# Side-chain swaps in a minibinder against an actinomycete protein

A tyrosine in a loop of the target lay among three aromatic rings and an isoleucine from the binder's second helix. The target was a protein often found in actinomycetes, clustered with signal peptidase and/or RNaseHII, and the binder was an 88-residue miniprotein. Every structure and every effect on binding described here was computed, not measured.

Target sequence: MSAEDLEQYETEMELQLYREYRDIVGQFSFVVETERRFYLCNAVDLQVRNPEGDMYFELRMSDAWVWDMYRPARFVKNVRVVTFKDVNVEELDKPDLRLPEDPQF

Starting binder: ETLIERAREGGVEYRIVRPDEPADDGSTITEYIVIRKDPNSDTFIVVIYFYQNDPAGNTTDIMIVIFDISEKGAEDYLRILEAFFGNQ

This is the structural model for those sequences.
Amino acid sequence: MSAEDLEQYETEMELQLYREYRDIVGQFSFVVETERRFYLCNAVDLQVRNPEGDMYFELRMSDAWVWDMYRPARFVKNVRVVTFKDVNVEELDKPDLRLPEDPQF
Amino acid sequence: ETLIERAREGGVEYRIVRPDEPADDGSTITEYIVIRKDPNSDTFIVVIYFYQNDPAGNTTDIMIVIFDISEKGAEDYLRILEAFFGNQ
Repeated sequence: MSAEDLEQYETEMELQLYREYRDIVGQFSFVVETERRFYLCNAVDLQVRNPEGDMYFELRMSDAWVWDMYRPARFVKNVRVVTFKDVNVEELDKPDLRLPEDPQF
Repeated sequence: ETLIERAREGGVEYRIVRPDEPADDGSTITEYIVIRKDPNSDTFIVVIYFYQNDPAGNTTDIMIVIFDISEKGAEDYLRILEAFFGNQ
């Protein structure tokens, strides 16, 4: 497979990743950001560990989706992350699907 | 020997090369993905290692991501990782 063929395939995978993300983001309650990866999930547990003075984070996510261009099946039941870097957990506002009023006319 | 058989026997490792390295300050992140059989289940384990390195090449930080996938998921992941990062 030539380098040009790999680049074209990679572009197609990026588009597929974005389309999948767009289609599924509304199904999740949380965005979790770590260095180089982010996740969508419906349950998250973040624990601070400090054995012998060395602080690190242990993150456990359930019902998760992983932003990974190279992985075709991105839904995962459980993800565990261990990191010395900060982790950002944000709760998503799910859209209100009720229409505010009937269309005009 | 197939990739999935290699994963069963000892695991398969890929170094992930990204186009935006090194950063402007000369620091880098070294990323490895290991796929191996979980000996206690019908699943495979994916372990992703991120090593942050300063401009002198010293590792200053690590992050590890661990999850399980099915055999089919492992076959598909291995095929794509081999195509992009299996250049030996």

That tyrosine, target Tyr70, marked one part of the site. In another, the binder's fourth strand paired with the target's backbone at Arg80 and Val82, while its other strands faced target Arg36 and Arg37. Each step altered the best design so far, called the parent, and was judged against it.

## Step 1: Aspartate in place of Arg18, leucine in place of Phe84

Once both swaps were made, the binder was predicted to grip more loosely than the parent, which was kept. Binder Arg18 had sat near the like charges of target Arg36 and Arg37, while binder Phe84 had rested against target Leu6, Tyr9, Glu10, Met13 and Tyr70. The variant could not be placed reliably. Losing the broad ring may have outweighed any relief of repulsion, but the two effects were not separated.

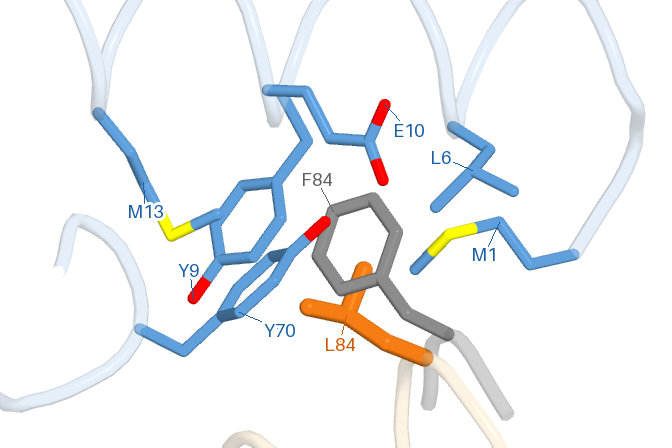
Leucine in place of binder Phe84 near target Leu6, Tyr9 and Tyr70, with the old side chain gray, the new one orange and target residues blue. These views use one predicted model apiece and draw its polar contacts as dashes; a bond that most other predictions lack is treated as absent in the text.

## Step 2: Glutamate in place of Gly73

Predicted binding after this swap was far better, and the variant became the parent. Glycine, in the second helix, had made no lasting contact, whereas glutamate lay against target Ala73. Elsewhere, binder Asp20 lost its salt bridge to target Arg36, and binder Ile29 and Met63 left target Glu35. One small new contact hardly explained the gain, so replacing a flexible glycine may also have steadied the helix.

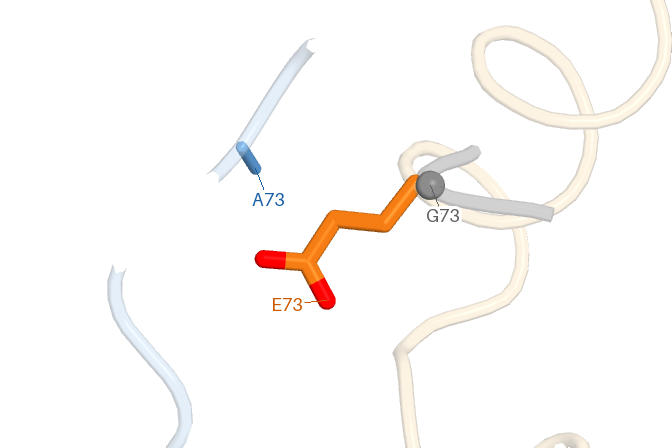
Glutamate in place of binder Gly73, beside target Ala73.

## Step 3: Tyrosine in place of Phe85

Tyrosine likely made this a much looser binder, according to the prediction, and was dropped. Phe85, in the second helix, had leaned on target Tyr70. No dependable pose emerged for the variant, but a hydroxyl can be costly to bury without a hydrogen-bond partner.

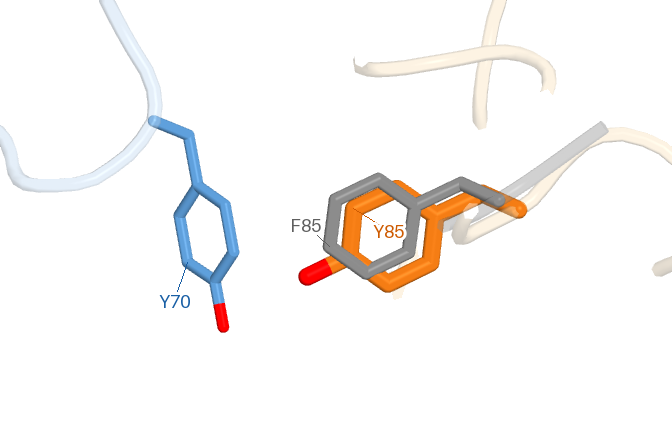
Tyrosine in place of binder Phe85, beside target Tyr70.

## Step 4: Leucine in place of Glu31

With leucine in place, the modelled binder fell far short of the parent, which stood. Glu31, on the second strand, had formed a salt bridge with target Arg37. The variant's position was uncertain, but leucine had no charge to offer that arginine.

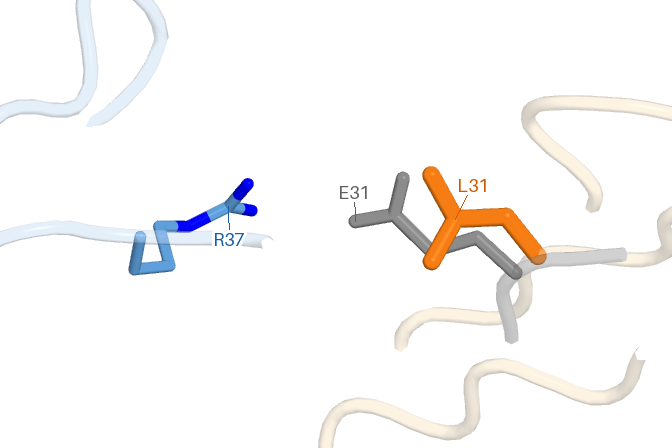
Leucine in place of binder Glu31 near target Arg37, with the variant laid onto the parent's pose.

## Step 5: Tyrosine in place of Phe84

For this swap, computed binding was lower, so phenylalanine stayed. The tyrosine hydrogen-bonded to the backbone of target Leu6 and Glu10 and preserved most of the old packing, but lost target Tyr9. The new bonds apparently did not repay that loss or the cost of stripping water from the hydroxyl.

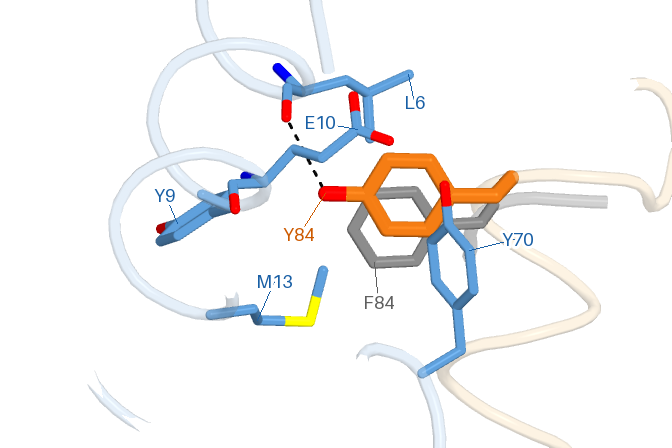
Tyrosine in place of binder Phe84, among target Leu6, Tyr9, Glu10, Met13 and Tyr70.

## Step 6: Tyrosine in place of Phe67, valine in place of Tyr77

When this pair was applied, predicted binding went down sharply, and neither swap was kept. Binder Phe67, on the fourth strand, had touched target Arg71 and Val76, and binder Tyr77, in the second helix, had covered target Tyr70, Arg71 and Pro72. The variant gave no trustworthy arrangement. Valine, short and poorly suited to helices, was a plausible cause, though it was not tested alone.

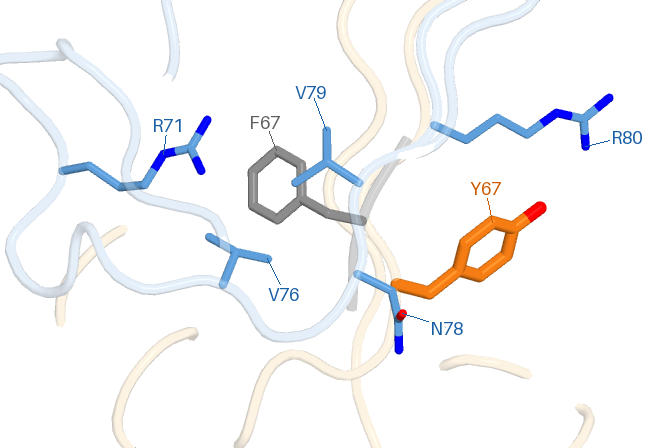
Tyrosine in place of binder Phe67 near target Arg71, Val76 and Asn78, with the variant laid onto the parent's pose.

## Step 7: Tryptophan in place of Tyr77

Once tryptophan was introduced, the binder was expected to hold on far more loosely, and the parent remained. The new ring's contacts could not be established. The surface formed by target Tyr70, Arg71 and Pro72 may have suited the particular shape of tyrosine, so that aromatic character alone was insufficient.

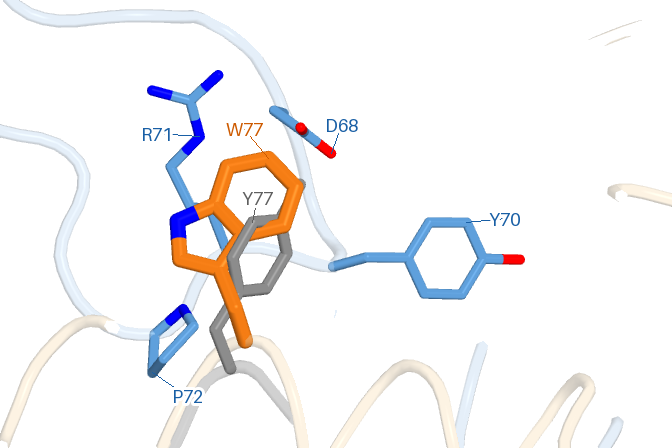
Tryptophan in place of binder Tyr77 near target Asp68, Tyr70, Arg71 and Pro72, with the variant laid onto the parent's pose.

## Step 8: Aspartate in place of Gln52, tyrosine in place of Phe67

Modelled binding after these swaps was on par with that of the parent, which was retained. Binder Gln52 had only grazed target Glu35, Arg36 and Lys85, and aspartate made no lasting contact. Binder Tyr67 exchanged target Arg71 and Val76 for packing and a backbone hydrogen bond with Asn78. This tolerance pointed toward valine as the larger problem in step 6.

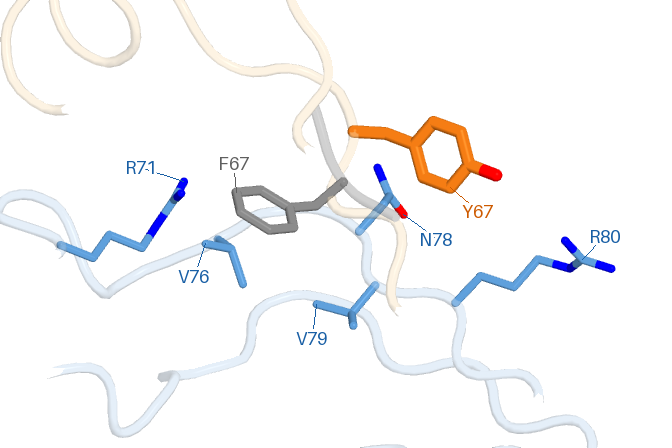
Tyrosine in place of binder Phe67, near target Arg71, Val76 and Asn78.

## Step 9: Isoleucine in place of Phe85

Isoleucine was predicted to make a far looser binder and was set aside. No reliable complex showed what became of the contact with target Tyr70. Since tyrosine had also fared badly, the position seemed to need a side chain both flat and nonpolar.

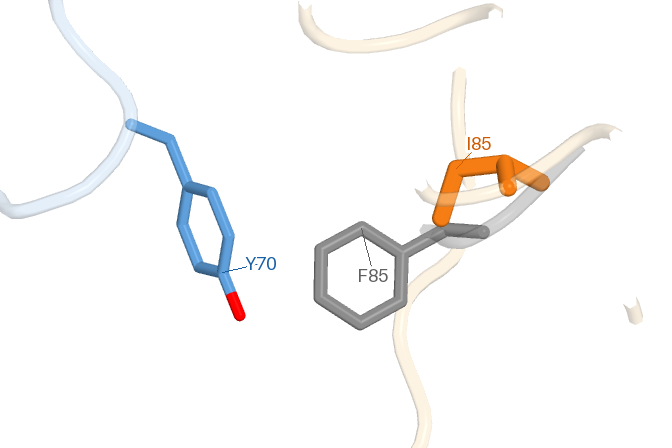
Isoleucine in place of binder Phe85, beside target Tyr70.

## Step 10: Glutamine in place of Glu31

With glutamine in place, the binder greatly underperformed the parent in the prediction, so glutamate stayed. The salt bridge to target Arg37 dwindled to a glancing contact, and binder Arg18 no longer sat near that arginine. Glutamine has nearly the shape of glutamate, so this result, alongside leucine's, suggested that the charge itself mattered.

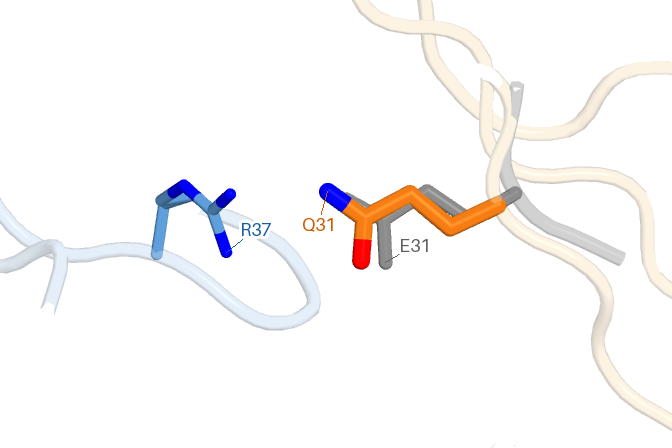
Glutamine in place of binder Glu31, beside target Arg37.

## Step 11: Leucine in place of Asp76

For leucine here, computed binding was much lower, and the swap was discarded. Asp76, in the second helix, had rested on target Pro72, and the variant could not be positioned with confidence. The contacts did not explain the loss, since leucine ordinarily packs well against proline.

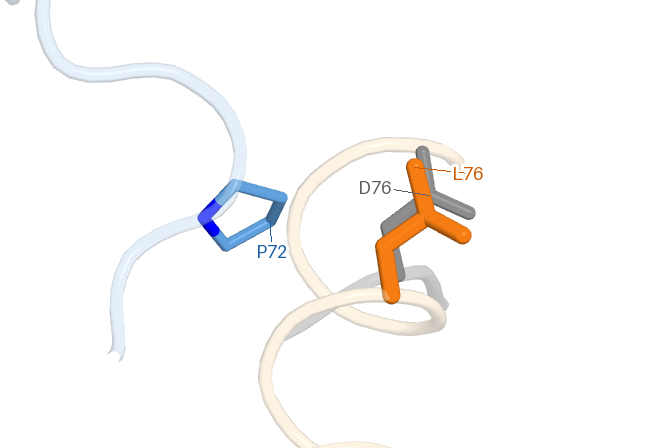
Leucine in place of binder Asp76, beside target Pro72.

## Step 12: Asparagine in place of Pro22

When this swap was applied, predicted binding went up greatly, giving a new parent. The loop proline had no persistent contact, but asparagine hydrogen-bonded to both the backbone and the side chain of target Glu35. Its amide could donate hydrogen bonds, as proline could not, which seemingly outweighed the new closeness of binder Asp20 to the like charge of that glutamate.

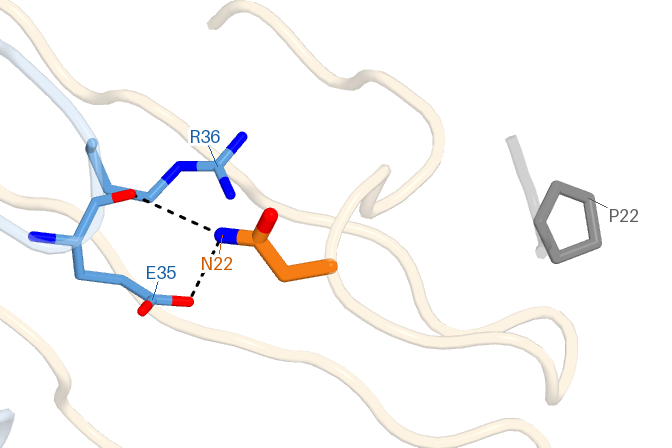
Asparagine in place of binder Pro22 near target Glu35 and Arg36, with the old binder laid onto the new pose.

## Step 13: Leucine in place of Asp61, glutamate in place of Ile66

Once both swaps were made, the binder was predicted to grip more tightly, and both were carried forward. Binder position 61 only brushed the target's Phe84, before and after. Binder Glu66 kept the backbone hydrogen bond to target Arg80 and turned simple packing into a salt bridge, a plausible but unisolated source of the gain.

Other contacts shifted too. Binder Ile16 reached target Tyr70, and binder Arg18 formed a salt bridge with target Glu10 and lay against Arg36. Binder Met63 left target Arg36, and binder Asp76 and Tyr77 left target Pro72.

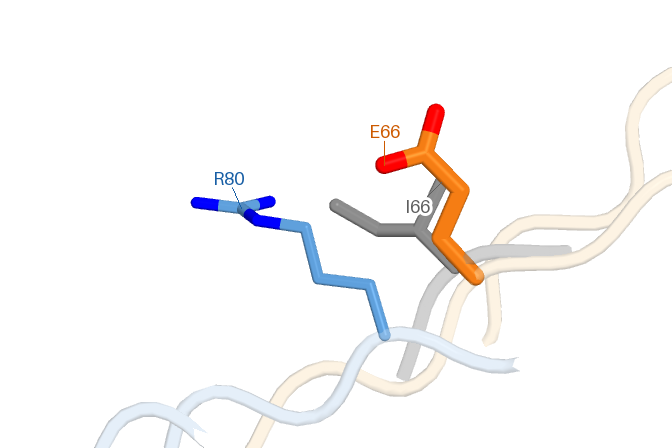
Glutamate in place of binder Ile66, beside target Arg80.

## Step 14: Tyrosine in place of Glu82

Expected binding after this swap was level with that of the parent, which was kept. Although binder position 82 belonged to the second helix, neither side chain engaged the target consistently, which probably explained the indifference.

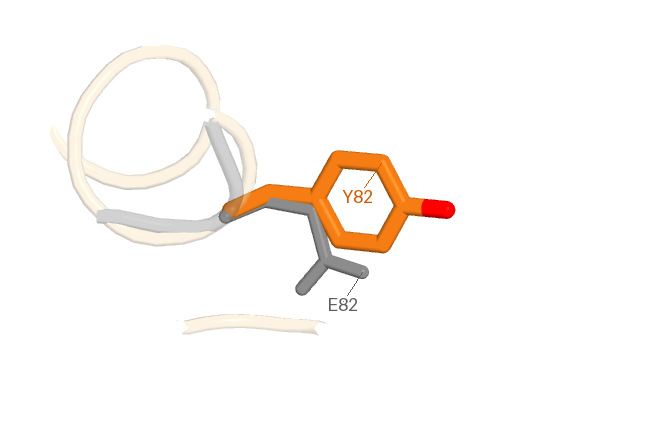
Tyrosine in place of binder Glu82, with no target residue close enough to draw.

## Step 15: Proline in place of Glu66

Proline likely made the binder far looser, as modelled, and was not adopted. A backbone hydrogen bond to target Arg80 survived, but the salt bridge gave way to packing. Several shifts from step 13 reversed, and binder Ile62 lost target Glu35. Lacking both a charge and a backbone amide hydrogen, proline may have strained the strand as well as removing the ion pair.

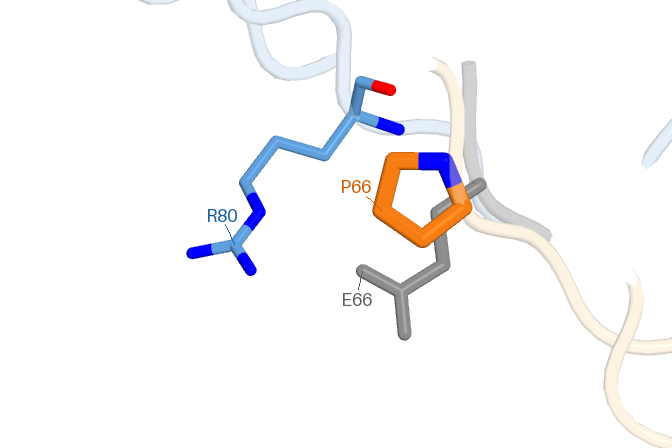
Proline in place of binder Glu66, beside target Arg80.

## Step 16: Tyrosine in place of Gln52, threonine in place of Ile62

With both in place, the binder matched the parent in predicted binding, and the parent stood. Binder Tyr52 lost glutamine's faint touch on target Lys85. Binder Thr62 hydrogen-bonded to target Glu35, where isoleucine had packed, and kept the links to target Thr83, Phe84 and Lys85. Contacts elsewhere shifted modestly, and the preserved backbone bonds may explain the even result.

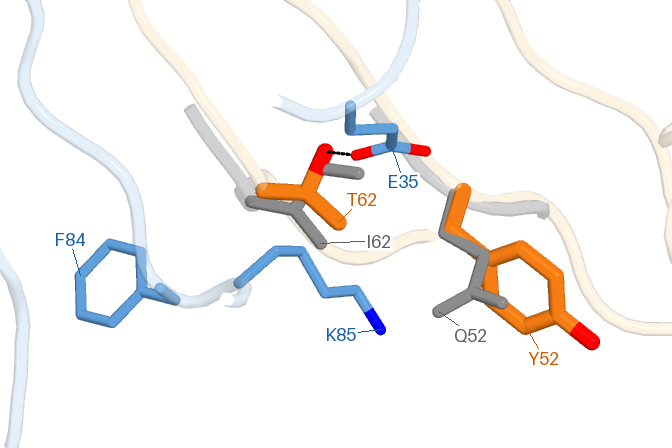
Threonine in place of binder Ile62 and tyrosine in place of binder Gln52, near target Glu35, Phe84 and Lys85.

## The resulting design and the target's preferences

The best design came from step 13 and was predicted to bind far better than the start. It differed by Asn22, Leu61, Glu66 and Glu73.

Final binder: ETLIERAREGGVEYRIVRPDENADDGSTITEYIVIRKDPNSDTFIVVIYFYQNDPAGNTTLIMIVEFDISEKEAEDYLRILEAFFGNQ

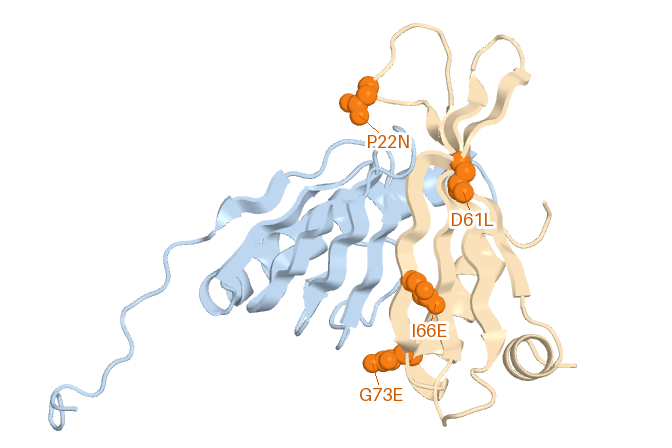
The whole final complex, with the target pale blue, the binder pale orange and side chains that differ from the start as orange spheres.

The predictions favored a binder whose fourth strand paired with the target's backbone through positions 62, 64 and 66, with nonpolar Met63 and Val65 against target Val81. Around this strand, they favored complementary polar groups: glutamate at 31 for target Arg36 and Arg37, glutamate at 66 for target Arg80, and asparagine at 22 for target Glu35. In the binder's second helix, they preferred glutamate to glycine at 73, along with Tyr77 and Phe85 against target Tyr70 and Phe84 against target Leu6 and Tyr9.

Binder positions 52, 62, 67 and 82 appeared more forgiving. The predictions disfavored neutral side chains at 31, proline at 66, leucine at 76, and every tested change to the size, shape or polarity of the rings at 77, 84 and 85.